Supplementary note: stepwise sequence swaps in an antibody Fv directed at a DUF952 domain-containing protein

The target was a DUF952 domain-containing protein from Chloroflexota, and the binder was an antibody Fv with a heavy chain (HC) and a light chain (LC), each numbered sequentially from its first residue.

Target sequence: MIYHIVPKQVWQEQPSGQPYRHASLESEGFIHCTGTPPLLVRVANHFYGDVPGDFAILCIDEAKVQAPVQWEPVGEHEFPHIYGPLNLDAVMGVVAFPRNALGKFLLPPELTEE

Starting binder sequence: VH: QVQLVQSGAEVKKPGSSVKVSCKASGGSISDNAVSWVRQAPGQGLEWMGWIDPDFGKTNYAQKFQGRVIITADESSNTAYMELNSLKSEDTAVYYCAKARYVVDERTGHILSSVLDIWGQGTMVTVSS VL: DIVLTQTPLSLPVSLGDQASISCRSSQSLDDSNGNGPFHWYLQKPGQSPKLLIYKVSDRASGVPDRFSGSGSGTDFTLKISRVEAEDLGVYFCSQNRVMETVTFGAGTKLELK

No binding was measured in this work; the structures and the effects of every swap are outputs of a structure prediction model.

Step 1 combined two swaps in CDR-H2, HC D54E/K57H. Provided both were present, the binder's hold on the target was predicted to tighten, and they were carried forward. In the starting sequence, HC Asp54 formed a salt bridge with target Arg42, while HC Lys57 made only slight contact with target Gly75. HC Glu54 kept the salt bridge, added a hydrogen bond from its backbone to Arg42, and also rested against target His46. HC His57 lay against target Val74 and Gly75. Elsewhere, HC Tyr101 and HC His109 gained hydrogen bonds to target His46 and Glu28, and HC Arg100 lost its contact with target Asp50. A plausible reason is that the longer acid kept its charge pairing while reaching more of the surface, though the two swaps were not separated.

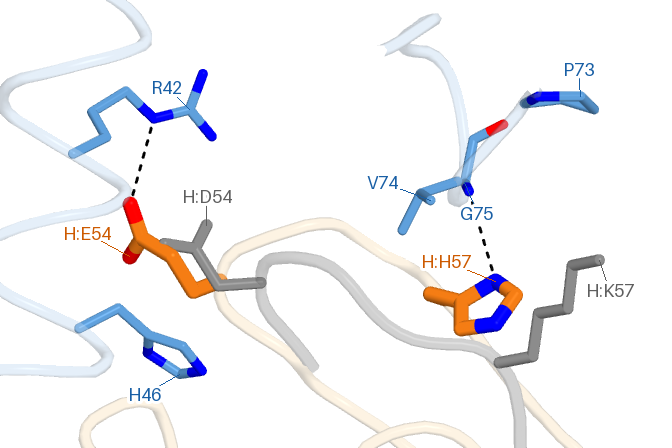
HC D54E/K57H near target Arg42, His46, Pro73, Val74 and Gly75, with the old side chains in gray, the new ones in orange and the target residues in blue. These views use one predicted model apiece and draw its polar contacts as dashes; only those that persist from model to model count as bonds in the text.

Step 2 paired HC H57F in CDR-H2 with LC E100G in CDR-L3. With H57F/E100G introduced, the computed verdict for binding was improvement, and both became part of the parent sequence. HC His57 had touched target Val74 and Gly75; HC Phe57 kept only the contact with Gly75. LC residue 100 had no steady contact with the target either as Glu or as Gly. The contacts therefore do not explain the gain.

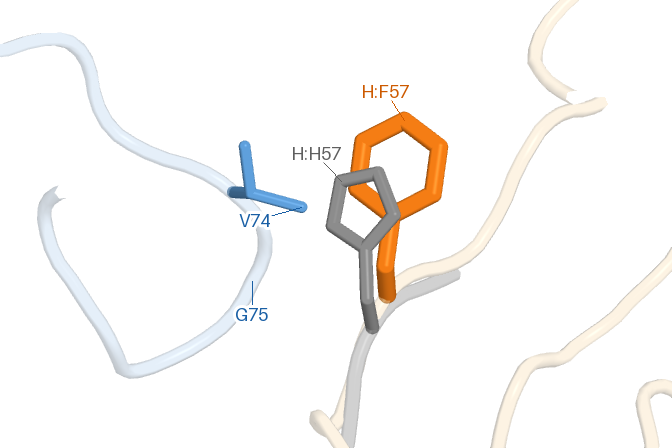
HC H57F beside target Val74 and Gly75.

Step 3 tested HC F57R/V103T/T107A, one swap in CDR-H2 and two in CDR-H3. Our guess, from the model, is that this set greatly weakens binding; the parent sequence was retained. In the parent, HC Phe57 touched target Gly75, HC Val103 sat against target Tyr48 and Val51, and HC Thr107 contacted target Ala23 while its backbone bonded to target His22. The model did not settle on a reliable placement for the edited binder, so no replacement contacts can be described. Losing nonpolar surface at HC 103 may have contributed, but the three swaps cannot be told apart.

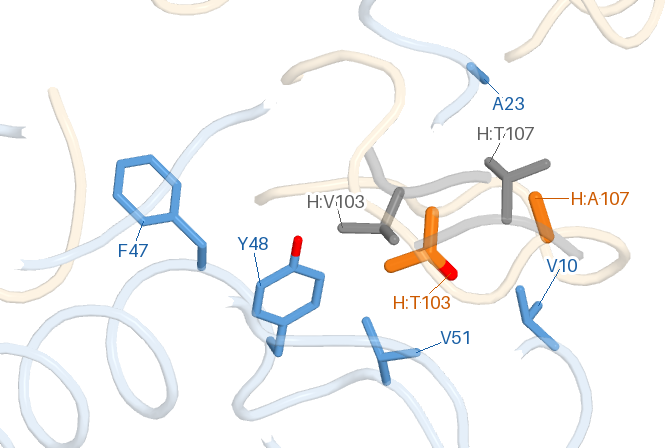
HC V103T and T107A, laid onto the pose of the earlier design, near target Val10, Ala23, Phe47, Tyr48 and Val51.

Step 4 joined HC G108A in CDR-H3 with LC V98F in CDR-L3. Edited by G108A/V98F, the binder was predicted to bind the target more strongly, and both swaps were kept. HC Gly108 had offered only a backbone hydrogen bond to target Tyr48. HC Ala108 retained it and placed its methyl group against target Pro7 and Tyr48. LC Val98 had grazed target Phe47, whereas LC Phe98 lay firmly against it. These gains came despite the loss of the HC Tyr101 hydrogen bond to target His46 and of the contact between HC Thr107 and target Ala23. Added nonpolar surface at both positions probably helped, in shares that remain unknown.

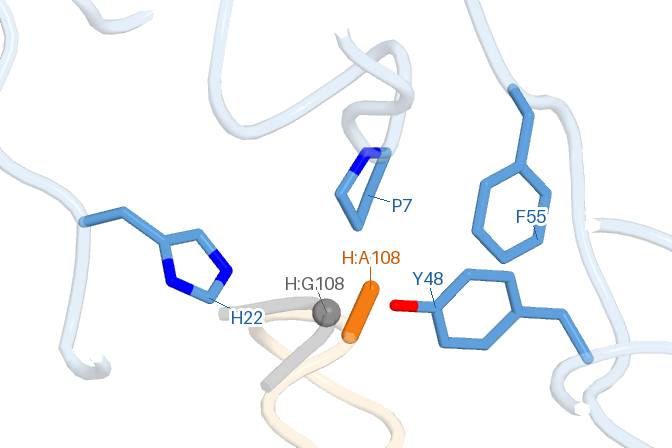
HC G108A near target Pro7, His22, Tyr48 and Phe55.

Step 5 introduced HC N32E/D52H/F57Y across CDR-H1 and CDR-H2. The combination was a predicted loss for binding, and the parent sequence stood. HC Asp52 had contacted and hydrogen-bonded target His46; HC His52 instead touched target Phe47. HC Tyr57 reached target Val74 and Gly75, where HC Phe57 had met Val74 alone, and HC residue 32 stayed at the margin of His46 as either Asn or Glu. Hydrogen bonds to His46 even appeared from the HC Asp31 backbone and from HC Tyr101. With contacts both gained and lost, the interface does not show why the set fared worse.

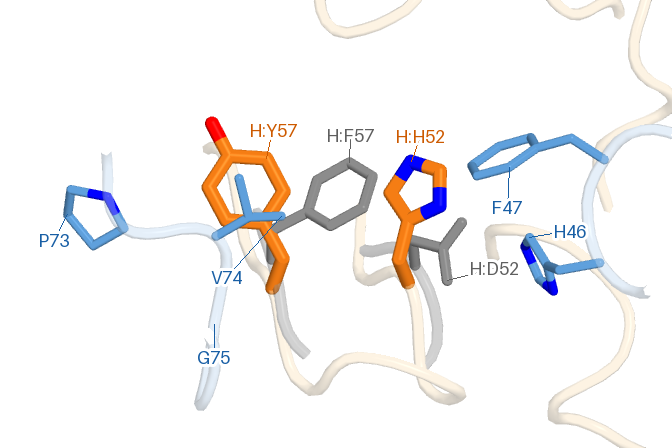
HC D52H and F57Y near target His46, Phe47, Pro73, Val74 and Gly75.

Step 6 changed two CDR-H3 residues, HC T107Y/I110L. Provided both were present, the binder's hold was predicted to stay about the same, and the parent sequence was not replaced. HC Tyr107 added a contact with target Val10 and preserved the backbone hydrogen bond to target His22 that HC Thr107 had made. HC Leu110 touched target Phe47 and Tyr48, just as HC Ile110 had. Ile and Leu are similar in size and greasiness, which fits the small effect.

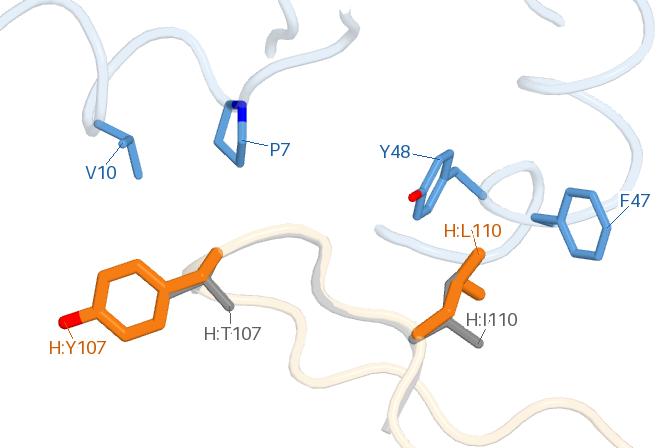
HC T107Y and I110L near target Pro7, Val10, Phe47 and Tyr48.

Step 7 combined HC D52I/F57H in CDR-H2 with LC N96S in CDR-L3. With all three introduced, the computed verdict was improvement, and they entered the parent sequence. HC Ile52 gave up the hydrogen bond of HC Asp52 to target His46 but still lay against that residue. HC His57 touched target Val74 and Gly75 and hydrogen-bonded the Gly75 backbone, which HC Phe57 had not done. The HC Ser30 backbone and HC Tyr101 both gained hydrogen bonds to His46, and HC Phe55 gained a contact with target His77. LC residue 96 had no steady target contact before or after. The polar ring of HC His57 may have helped by adding a hydrogen bond, but its share is not isolated.

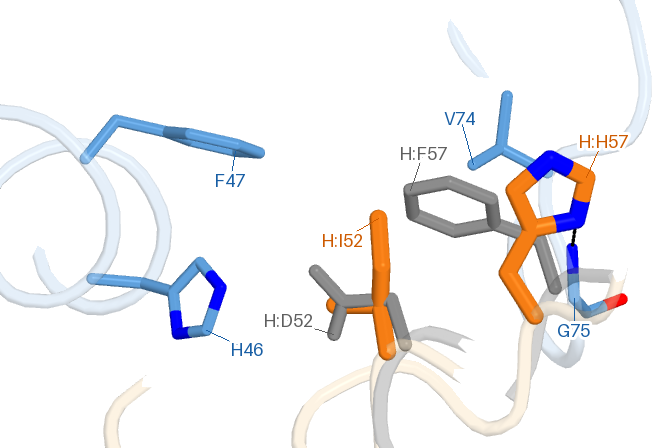
HC D52I and F57H near target His46, Phe47, Val74 and Gly75.

Step 8 paired HC A108P in CDR-H3 with LC F98N in CDR-L3. Our guess, again from the model, is that A108P/F98N weakens binding severely; neither was adopted. HC Pro108 kept the contacts of HC Ala108 with target Pro7 and Tyr48 and its backbone hydrogen bond to Tyr48, and added target Phe55. LC Asn98 exchanged the contact of LC Phe98 with target Phe47 for a hydrogen bond to target Ser27 and a contact with Glu28. The backbone bond from HC Ser30 to target His46 disappeared, as did contacts of HC Glu105 with Pro52 and HC Ile110 with Tyr48. Proline is rigid and may have strained the loop, although the loss of the LC aromatic ring could matter as much.

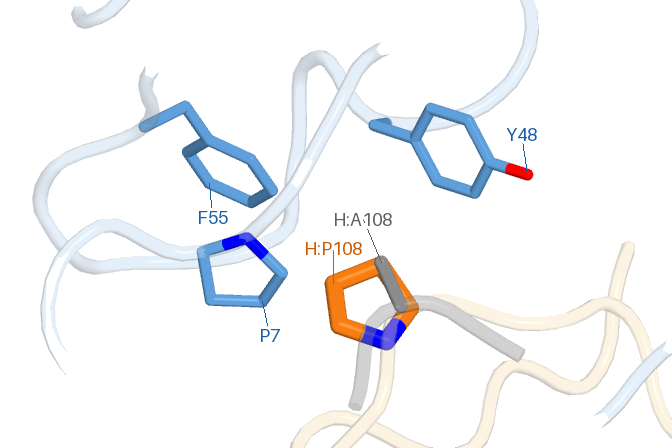
HC A108P near target Pro7, Tyr48 and Phe55.

Step 9 altered CDR-H2 through HC E54R/G56S. Edited in this way, the binder was predicted to bind the target far less strongly, so the parent sequence was kept. HC Glu54 had held target Arg42 by a salt bridge and a backbone hydrogen bond and had touched target His46. HC Arg54 made no steady contact at all. HC Ser56 settled against target Glu76, which HC Gly56 had only brushed, and HC Phe55 lost its contact with Arg42. Placing a positive charge opposite Arg42 probably removed an attraction and introduced repulsion.

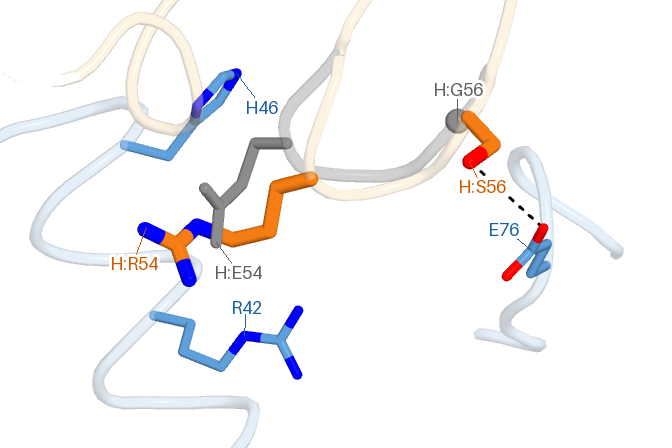
HC E54R and G56S near target Arg42, His46 and Glu76.

Step 10 brought together two CDR-H3 swaps, HC Y101F/A108I. The pair was a large predicted loss for binding and was not carried forward. HC Phe101 still lay against target His46 and Phe47 but lost the hydrogen bond that HC Tyr101 had made to His46. HC Ile108 touched target Ile5, Pro7, Tyr48 and Phe55, yet the backbone hydrogen bond of HC Ala108 to Tyr48 was gone. The bulk of Ile may have pushed the loop out of place, and the missing Tyr hydroxyl may also have contributed.

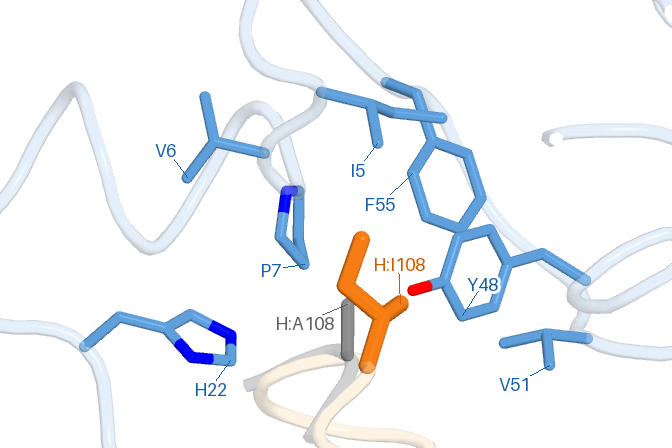
HC A108I near target Ile5, Val6, Pro7, His22, Tyr48, Val51 and Phe55.

Step 11 tested HC S30L in CDR-H1 together with HC Y101F in CDR-H3. Provided S30L/Y101F was present, the binder's hold was predicted to loosen greatly, and the parent sequence remained. HC Ser30 had bonded to target His46 through its backbone; HC Leu30 only skimmed that residue. HC Phe101 kept its contacts with His46 and target Phe47 but again lacked the hydrogen bond. Two polar links to His46 were thus lost together, a likely but unproven cause.

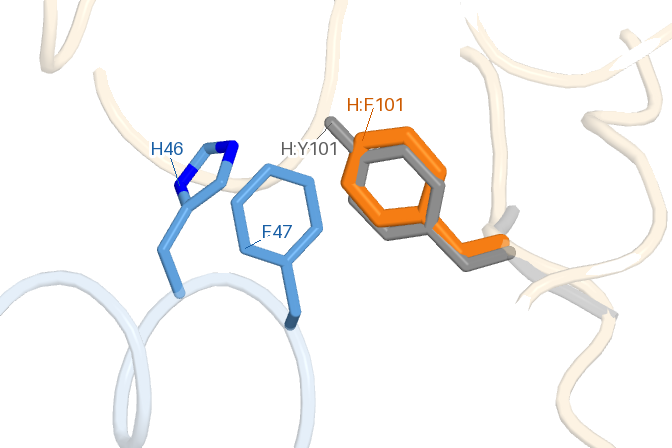
HC Y101F near target His46 and Phe47.

Step 12 combined HC G56F/Y101F/I110L. With these introduced, the computed verdict was severe impairment, and none was retained. HC Phe56 lay against target Glu76, where HC Gly56 had made slight contact. HC Leu110 reproduced the contacts of HC Ile110 with target Phe47 and Tyr48, while HC Phe101 lost the hydrogen bond of HC Tyr101 to target His46. The HC Ser30 backbone bond to His46 and the contact of HC Phe55 with His77 also vanished. The absent hydroxyl is one plausible contributor, and the bulky ring at HC 56 is another.

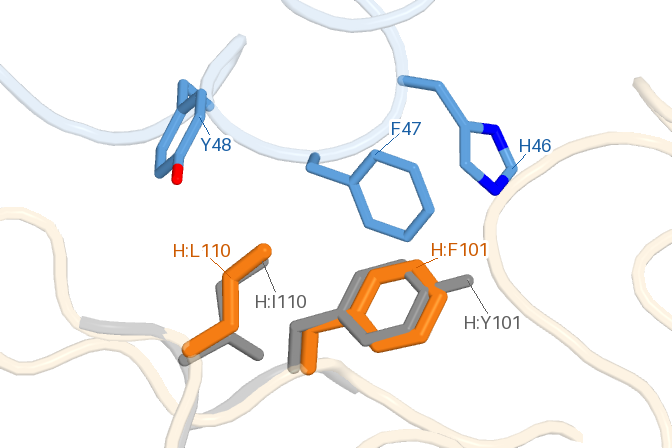
HC Y101F and I110L near target His46, Phe47 and Tyr48.

Step 13 examined HC D31N/N32D/Y101W, spanning CDR-H1 and CDR-H3. Our guess, based on the prediction, is that this set leaves binding about unchanged; the parent sequence was kept. HC Trp101 preserved both the hydrogen bond to target His46 and the contacts with His46 and Phe47 seen for HC Tyr101. HC Asn31 gained a backbone hydrogen bond to His46, and HC Asp32 remained at its edge, as HC Asn32 had. Trp is aromatic and can hydrogen-bond, which probably explains why it could stand in for Tyr.

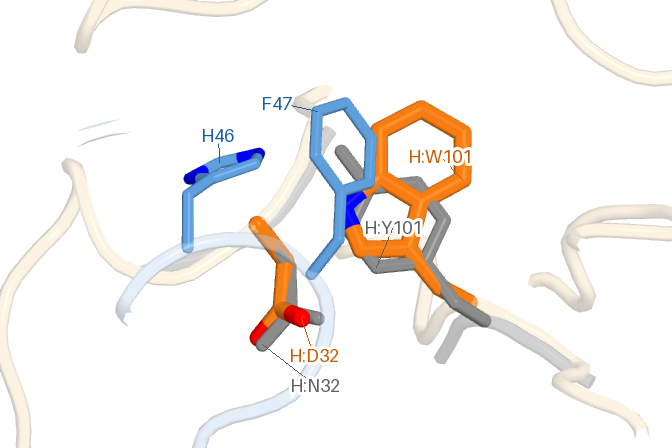
HC N32D and Y101W near target His46 and Phe47.

Step 14 introduced HC F55P/Y101R/R106M in CDR-H2 and CDR-H3. Edited by this set, the binder was predicted to bind far less strongly, and the parent sequence was unchanged. HC Phe55 had covered target Leu39, Arg42, Val43, His46, Phe47 and His77, with a backbone-to-backbone hydrogen bond to Glu76. HC Tyr101 had contacted and hydrogen-bonded His46, and HC Arg106 had touched target Pro7 and Val10 lightly. No dependable pose emerged for the edited binder, so its contacts cannot be compared. Removing the large ring at HC 55 probably cost much nonpolar contact.

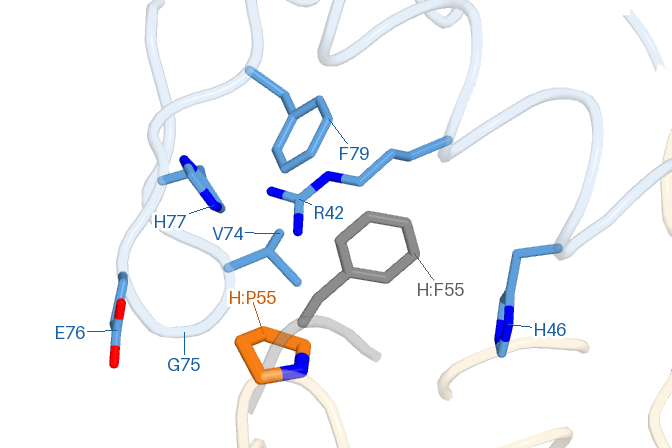
HC F55P near target Arg42, His46, Val74, Gly75, Glu76, His77 and Phe79.

Step 15 changed neighboring CDR-H3 residues, HC E105L/R106W. The pair was a predicted loss for binding, and neither swap was carried forward. HC Glu105 had rested against target Val51 and Pro52, a contact that became marginal with HC Leu105. HC Trp106 moved onto target Gln9 and Glu13, whereas HC Arg106 had lightly touched Pro7 and Val10. The new Trp contacts evidently did not compensate, but the contacts do not show which swap was responsible.

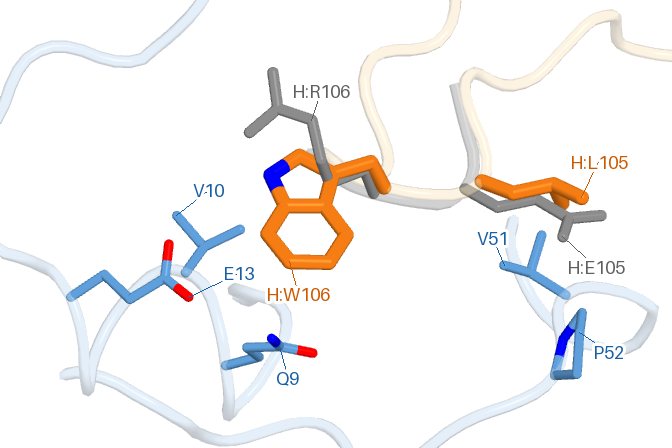
HC E105L and R106W near target Gln9, Val10, Glu13, Val51 and Pro52.

Step 16 tested HC S30G/F55M/G56P in CDR-H1 and CDR-H2. Provided all three were present, the binder's hold was predicted to loosen greatly, and the parent sequence stood. HC Gly30 kept the backbone hydrogen bond of HC Ser30 to target His46. HC Met55 contacted target Phe79 and formed a backbone hydrogen bond to His77, but lost the broad set of contacts made by HC Phe55. HC Pro56 lay against target Glu76. A flexible Met probably could not replace the broad aromatic face of Phe, though HC Pro56 may also have done harm.

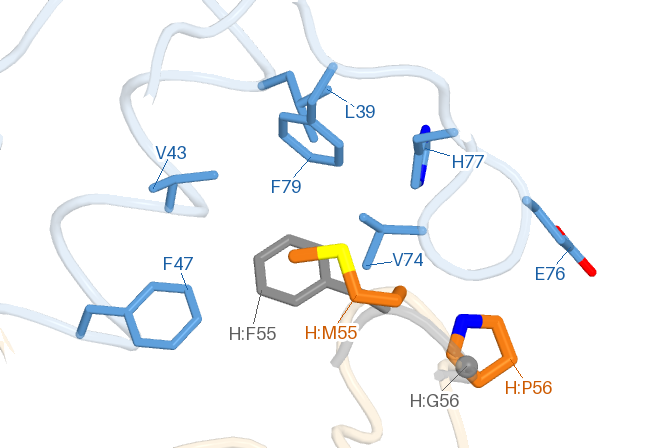
HC F55M and G56P near target Leu39, Val43, Phe47, Val74, Glu76, His77 and Phe79.

The best sequence overall was the one reached at step 7, predicted to bind far better than the start. It carried HC D52I/D54E/K57H/G108A and LC N96S/V98F/E100G.

Final binder sequence: VH: QVQLVQSGAEVKKPGSSVKVSCKASGGSISDNAVSWVRQAPGQGLEWMGWIIPEFGHTNYAQKFQGRVIITADESSNTAYMELNSLKSEDTAVYYCAKARYVVDERTAHILSSVLDIWGQGTMVTVSS VL: DIVLTQTPLSLPVSLGDQASISCRSSQSLDDSNGNGPFHWYLQKPGQSPKLLIYKVSDRASGVPDRFSGSGSGTDFTLKISRVEAEDLGVYFCSQSRFMGTVTFGAGTKLELK

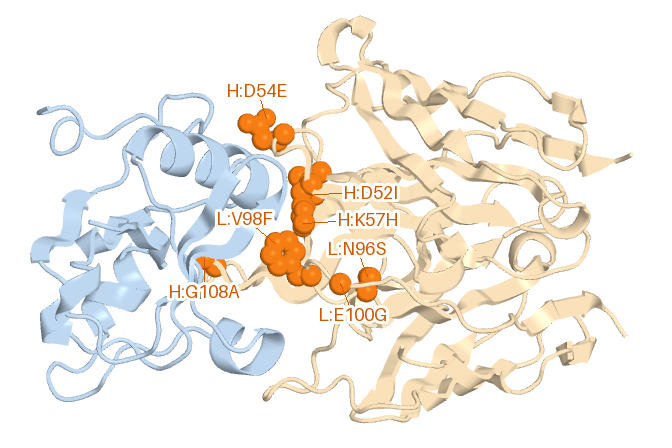
The whole final complex, with the target in pale blue, the binder in pale orange and the side chains that differ from the start as orange spheres.

Taken together, the predictions favor a binder that meets this target mainly through CDR-H2 and CDR-H3. At HC 54 they favor an acid, preferably Glu, facing target Arg42; Arg there coincided with a large loss. At HC 55 they favor Phe, which covers the patch from Leu39 to Phe47 and His77; Pro and Met appeared only in sets that fared far worse. At HC 101 they favor an aromatic residue that can also hydrogen-bond His46. Tyr and Trp met that need, whereas all three sets containing Phe did much worse, always alongside other swaps.

HC 108 appears to want a small residue: Ala came with a gain over Gly, while Pro and Ile came with large losses. HC 110 accepts Ile or Leu against Phe47 and Tyr48, since Leu was near neutral in step 6. At HC 57, His and Phe both occurred in improved sets, and His can also bond the Gly75 backbone; Arg and Tyr occurred in poorer ones. HC 52 tolerates Ile beside His46, so its Asp hydrogen bond is not essential. On the light chain, Phe at LC 98 is favored against Phe47, with less certainty because its partner swaps were never separated from it. The predictions advise against reversing the charge opposite Arg42, shrinking the ring at HC 55, or adding bulk or rigidity at HC 108.